Researcher: The target is alkylmercury lyase from Spirochaeta thermophila: MTIHFLYFEGCPHSRETREHLEEALQQLGLDPHMVKDVRIENQEQAETWRFPGSPTILVDATDLATGEVPTTVGFTCRVYHIEGKPTGVLPTRFIVERLESFLSRM

The starting minibinder is: GNMSIKELEAKFYELLEEFAKYASPEDAEKIREVFEEFMAAKEPQPAAFPVDVKALSEEASNLYFEMEEVINEIDQLKQ

In silico complex, binder last:
Amino acid sequence: MTIHFLYFEGCPHSRETREHLEEALQQLGLDPHMVKDVRIENQEQAETWRFPGSPTILVDATDLATGEVPTTVGFTCRVYHIEGKPTGVLPTRFIVERLESFLSRM
Amino acid sequence: GNMSIKELEAKFYELLEEFAKYASPEDAEKIREVFEEFMAAKEPQPAAFPVDVKALSEEASNLYFEMEEVINEIDQLKQ
Repeated sequence: MTIHFLYFEGCPHSRETREHLEEALQQLGLDPHMVKDVRIENQEQAETWRFPGSPTILVDATDLATGEVPTTVGFTCRVYHIEGKPTGVLPTRFIVERLESFLSRM
Repeated sequence: GNMSIKELEAKFYELLEEFAKYASPEDAEKIREVFEEFMAAKEPQPAAFPVDVKALSEEASNLYFEMEEVINEIDQLKQ
């Protein structure tokens, strides 16, 4: 299992989500080296990675948040709806729950 | 999904007008500048609002994210 953390420079939500991902890995006892940071710098890279916006966490090319392979490409900050509220930052608890779901399928 | 880019642009300015009621004129202007630069760009390029969302009231914060959703949707349609 490989985790890719996709982001663009200047998105204010990416750093906090990256910290939450690290915390989630620690809670699950997972190796932090499973995460590969991918800085998206141009449209070609965004298309190659199927980057729907910043930040995006992929688990073996599947979007952690949706459980689906991404089908859109965007170069703006992504908005998530968590517990009925919009946010640009994925909470640690949400990441833990999603990662547990992926692990249960292995 | 149902809205055209032109309709989304109009929605963005409506949200920005409402945002200005809860946030500083400076923050509203920063967001306007980013959006207008994004709309005028010939090629896709990164766009993010240079406003500290954690410093906003709950009302302003919700509008901030609604505006991010609109610009993200416009960006995806332009792809």

Modeller: All structures and binding outcomes here are computed predictions, not measurements.

Researcher: Is binding preserved in the binder's p.Phe65Tyr variant?

Modeller: Yes, predicted binding is essentially preserved. On the binder's third helix, either ring lies against target Val79, Pro86, Thr87 and Gly88, which probably explains the tolerance, although tyrosine loses contact with target His13. The starting design remains the current lead.

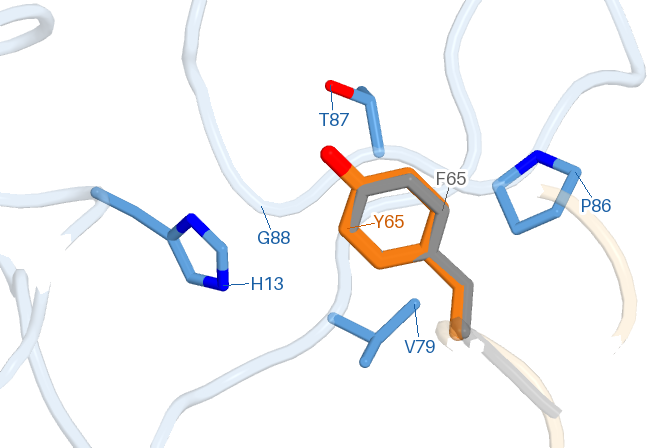
Binder p.Phe65Tyr, old side chain gray and new orange, with target His13, Val79, Pro86, Thr87 and Gly88 in blue. In every panel, a dashed line is a polar contact in that particular model; the description keeps to bonds found in a majority of the models.

Researcher: If we swap in p.Phe49Leu, does the binder hold on differently?

Modeller: Yes, it is predicted to lose much of its hold, and no reliable pose emerges. This loop phenylalanine only grazes target Pro12, so its contacts don't explain the drop.

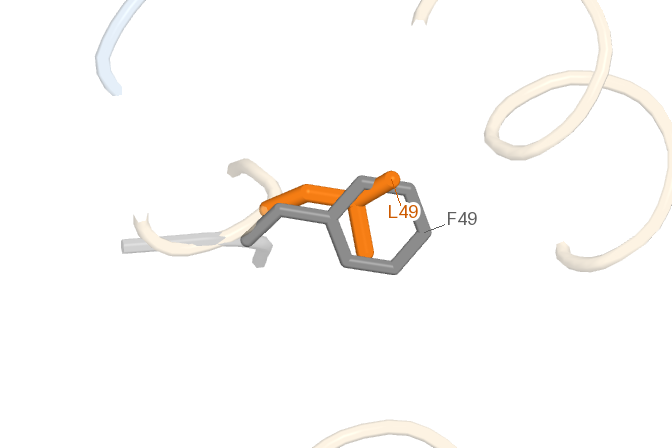
Binder p.Phe49Leu overlaid on the earlier pose, with no target residue near enough to draw.

Researcher: What would you anticipate from p.Asn72Asp?

Modeller: A large decline in predicted binding. This third-helix position keeps its hydrogen bond to target Thr76, but binder Ala47 loses its backbone bond to target Phe75, while binder Gln79 gains one to target Val73's backbone. The added negative charge may shift the fit.

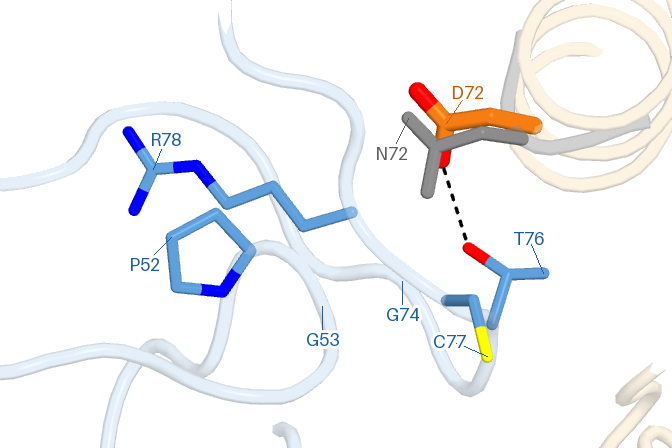
Binder p.Asn72Asp near target Pro52, Thr76, Cys77 and Arg78.

Researcher: Is p.Glu69Asn a gain-of-affinity substitution?

Modeller: No, predicted affinity falls sharply, with no dependable pose. From the third helix, glutamate rests against target Val79 and hydrogen-bonds to target His81. Asparagine may be too short and polar to cover that valine.

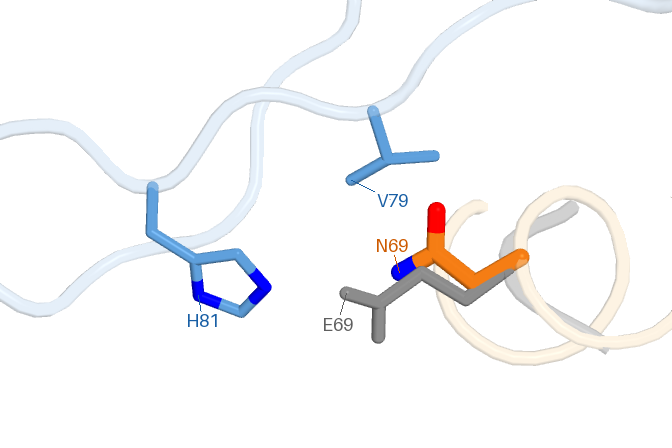
Binder p.Glu69Asn overlaid on the earlier pose, beside target Val79 and His81.

Researcher: Is binding preserved with p.Tyr64Met/p.Glu68Asp/p.Gln76Asn?

Modeller: No, predicted binding is greatly reduced, and the binder's placement is uncertain. In the lead's third helix, Tyr64 leans on target His13, Glu68 hydrogen-bonds to that histidine, and Gln76 meets target Thr72. Losing a ring and shortening two side chains could undo these contacts, but no substitution is isolated.

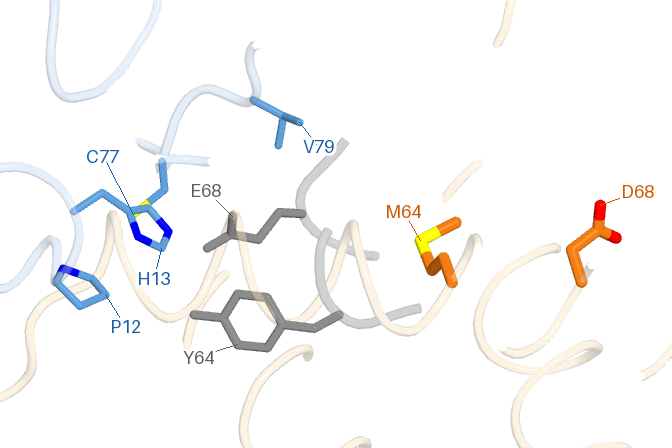
Binder p.Tyr64Met/p.Glu68Asp overlaid on the earlier pose, with target Pro12, His13, Cys77 and Val79.

Researcher: Does p.Phe65Asn/p.Asn72Thr/p.Asp75Tyr change the binder's hold?

Modeller: Yes, its modelled hold is far weaker, without a credible pose. The third helix gives up its ring against target Val79, the asparagine bonded to target Thr76, and the aspartate bonded to target Phe75's backbone. Any of these could matter.

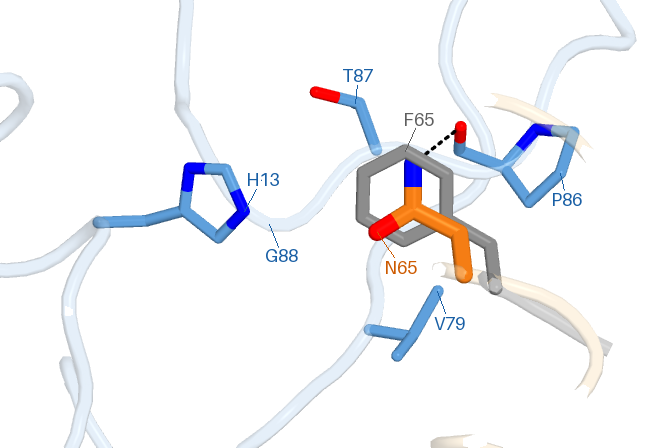
Binder p.Phe65Asn with target His13, Val79, Pro86, Thr87 and Gly88.

Researcher: What would you expect from p.Ala47Leu/p.Ile71Met/p.Gln76Pro?

Modeller: A predicted decline. Binder loop residue 47 loses its backbone bond to target Phe75 and merely brushes target Cys77. On the third helix, positions 71 and 76 let go of target Thr76 and Thr72 respectively, and binder Asp75 loses its bond to target Phe75. Proline may distort the helix end, though its share is unknown.

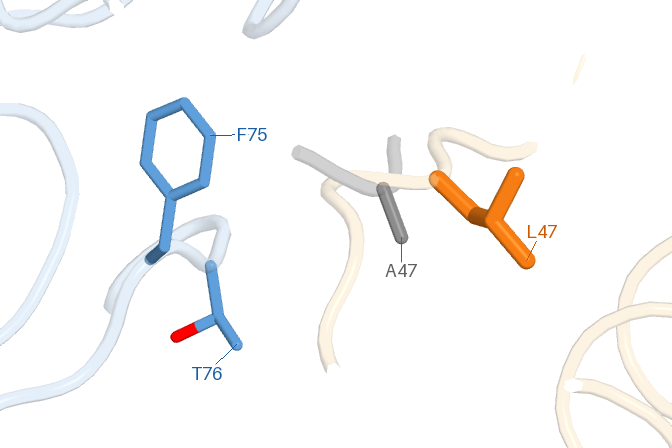
Binder p.Ala47Leu beside target Phe75 and Thr76.

Researcher: Does p.Glu33Lys/p.Phe65Tyr/p.Glu69Leu gain affinity?

Modeller: Yes, predicted affinity improves, and this becomes the current lead. Binder Tyr65 now hydrogen-bonds to target Gly88's backbone. Binder Leu69 gives up the bond to target His81 but offers target Val79 a nonpolar partner, plausibly a better match. Position 33, on the binder's second helix, has no lasting contact either way. Tyrosine alone made little difference, so the gain belongs to the combination.

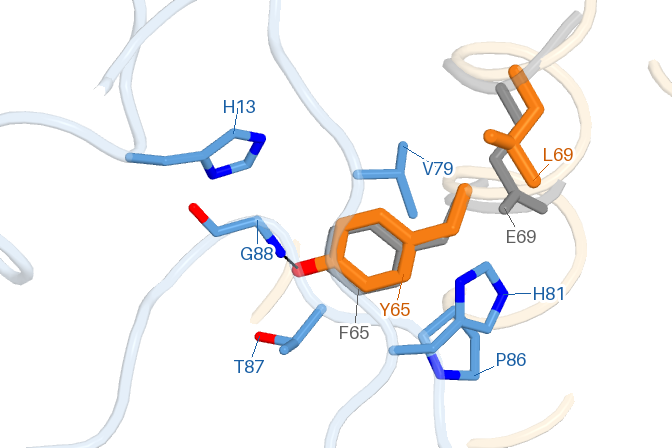
Binder p.Phe65Tyr/p.Glu69Leu with target Val79, His81, Pro86 and Gly88.

Researcher: Is binding preserved when that lead takes p.Tyr65Ser?

Modeller: No, computed binding drops steeply, leaving no trustworthy pose. Serine keeps a hydroxyl but probably cannot reach target Gly88 or replace the ring against target Val79, Pro86 and Thr87.

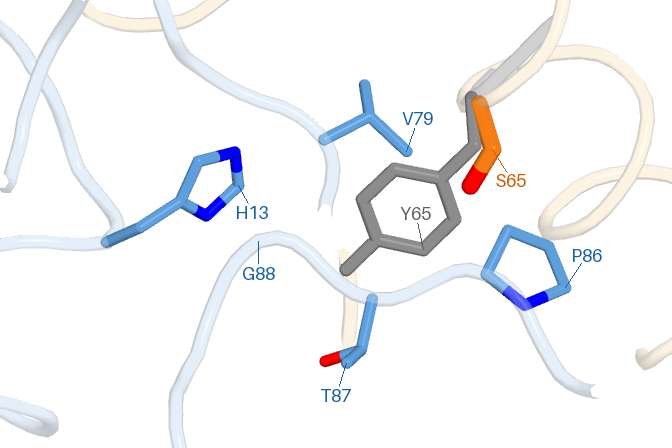
Binder p.Tyr65Ser overlaid on the earlier pose, with target Val79, Pro86, Thr87 and Gly88.

Researcher: If we swap in p.Pro50Glu, does the hold change?

Modeller: Yes, the binder is predicted to hold on better, making this the current lead. Neither residue at this loop position steadily touches the target, and binder Ala47 loses its backbone bond to target Phe75. The contacts don't explain the gain, though removing proline might let the loop relax.

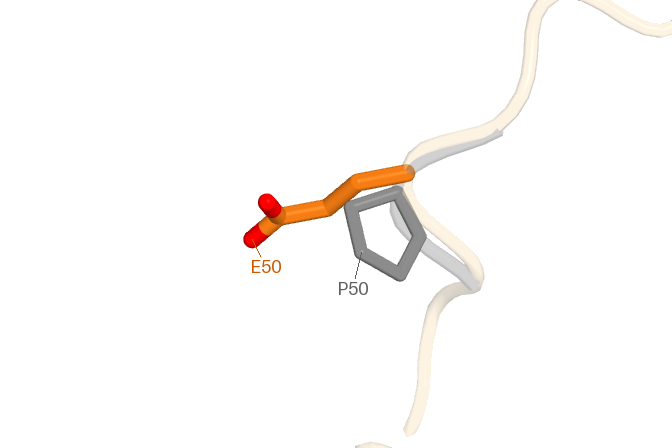
Binder p.Pro50Glu, with no target residue near enough to draw.

Researcher: What would you anticipate from p.Phe49Leu in this background?

Modeller: A large predicted decline. Both side chains only skim target Pro12, yet binder Ala48 loses contact with target Phe8, and binder Glu68 its hydrogen bond to target His13. Both rounds with this substitution suggest that phenylalanine supports the loop's shape.

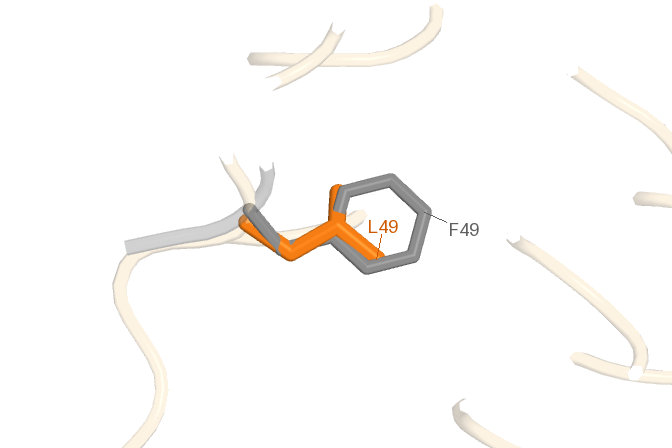
Binder p.Phe49Leu, with no target residue within drawing range.

Researcher: Is p.Gln79Phe a gain-of-affinity substitution?

Modeller: No, it reduces predicted affinity. In the current lead, this terminal glutamine hydrogen-bonds to target Val73's backbone. Phenylalanine's side chain cannot make that bond and finds no stable contact instead.

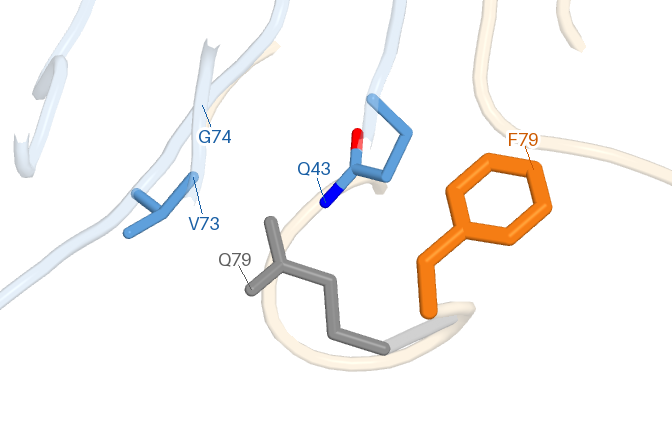
Binder p.Gln79Phe near target Gln43, Val73 and Gly74.

Researcher: Is binding preserved with p.Ala47Lys/p.Asn62Ala/p.Glu68Asp?

Modeller: No, it is predicted to be much weaker. Binder loop position 47 still only brushes the target. On the third helix, position 62 loses a faint contact with target Pro86, and position 68 trades its bond to target His13 for contact with target Val79. Aspartate's shorter reach may contribute, but this round cannot separate the effects.

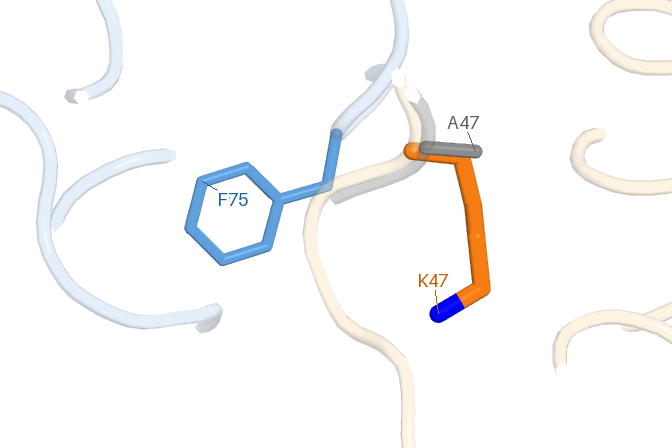
Binder p.Ala47Lys beside target Phe75.

Researcher: Does the binder hold on differently with p.Glu58Lys?

Modeller: Yes, its predicted hold is far poorer, and the pose changes. This third-helix glutamate forms a salt bridge with target Lys85, whereas lysine pairs with the target's own Glu68. Reversing the charge probably turns the original attraction into repulsion.

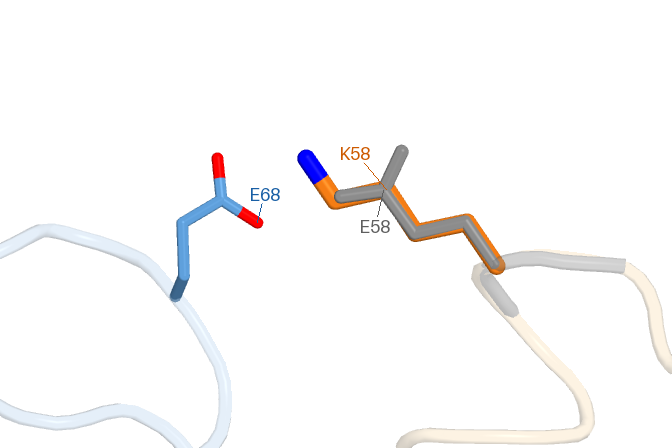
Binder p.Glu58Lys with target Glu68, the old binder overlaid on the new pose.

Researcher: What outcome would you expect from p.Leu69Phe?

Modeller: A steep decline in modelled binding. The ring touches target His81 as well as Val79, but binder Tyr65 loses its bond to target Gly88, and binder Gln76 and Gln79 lose theirs to target Val73. New contacts, including a bond from binder Asn72 to target Pro52's backbone, apparently don't compensate. The extra bulk may displace the helix.

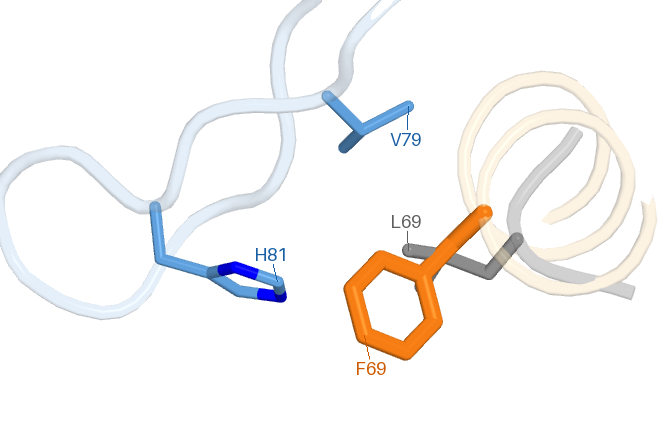
Binder p.Leu69Phe beside target Val79 and His81.

Researcher: Does p.Ala47Phe/p.Ala48Ser/p.Tyr64Asn gain affinity?

Modeller: No, predicted affinity is far lower, with no convincing pose. In the lead, loop residue Ala47 lightly touches target Phe8 and Phe75 through Cys77, binder Ala48 rests against target Phe8, and binder Tyr64 against target His13. Crowding, added polarity and the lost tyrosine ring could each contribute.

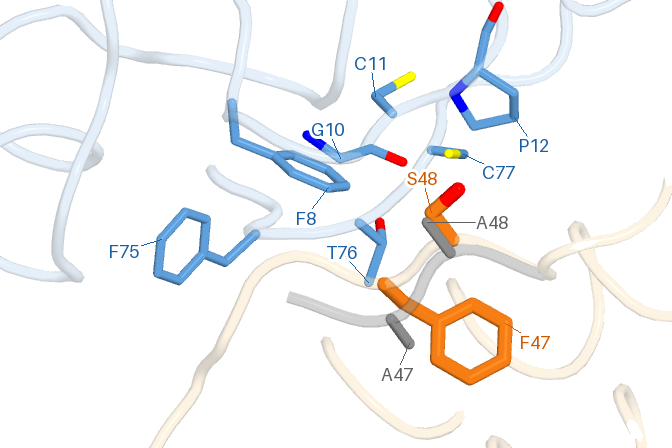
Binder p.Ala47Phe/p.Ala48Ser overlaid on the earlier pose, with target Phe8, Pro12, Phe75 and Cys77.

Researcher: Which design is best overall?

Modeller: The one carrying p.Glu33Lys/p.Pro50Glu/p.Phe65Tyr/p.Glu69Leu, predicted to bind far better than the start, with a confidently modelled interface: GNMSIKELEAKFYELLEEFAKYASPEDAEKIRKVFEEFMAAKEPQPAAFEVDVKALSEEASNLYYEMELVINEIDQLKQ

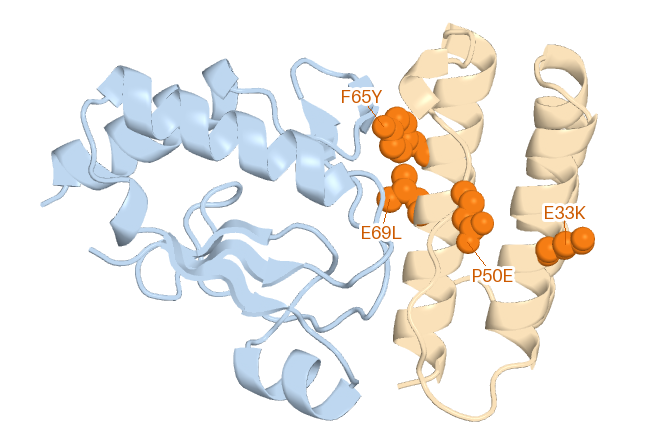
The final complex, target pale blue and binder pale orange, with side chains that differ from the start as orange spheres.

Researcher: What does this target want from a binder?

Modeller: The predictions favor a third helix with an aromatic ring at 65, against target Val79 and Pro86 through Gly88, leucine at 69 beside target Val79, and glutamate at 58 facing target Lys85. They also favor neutral amides at binder 72 and 79, bonding to target Thr76 and Val73. Binder Tyr64 and Glu68 at target His13 look worth keeping, though that evidence comes from combined substitutions.

In the binder's loop, the favored design keeps Pro46 and Ala48 against target Phe8, retains Phe49 despite its slight contact, and has glutamate at 50. The predictions argue against small polar residues at binder 65, asparagine or phenylalanine at 69, positive charge at 58, negative charge at 72, phenylalanine at 79 and, less certainly, bulk at 47.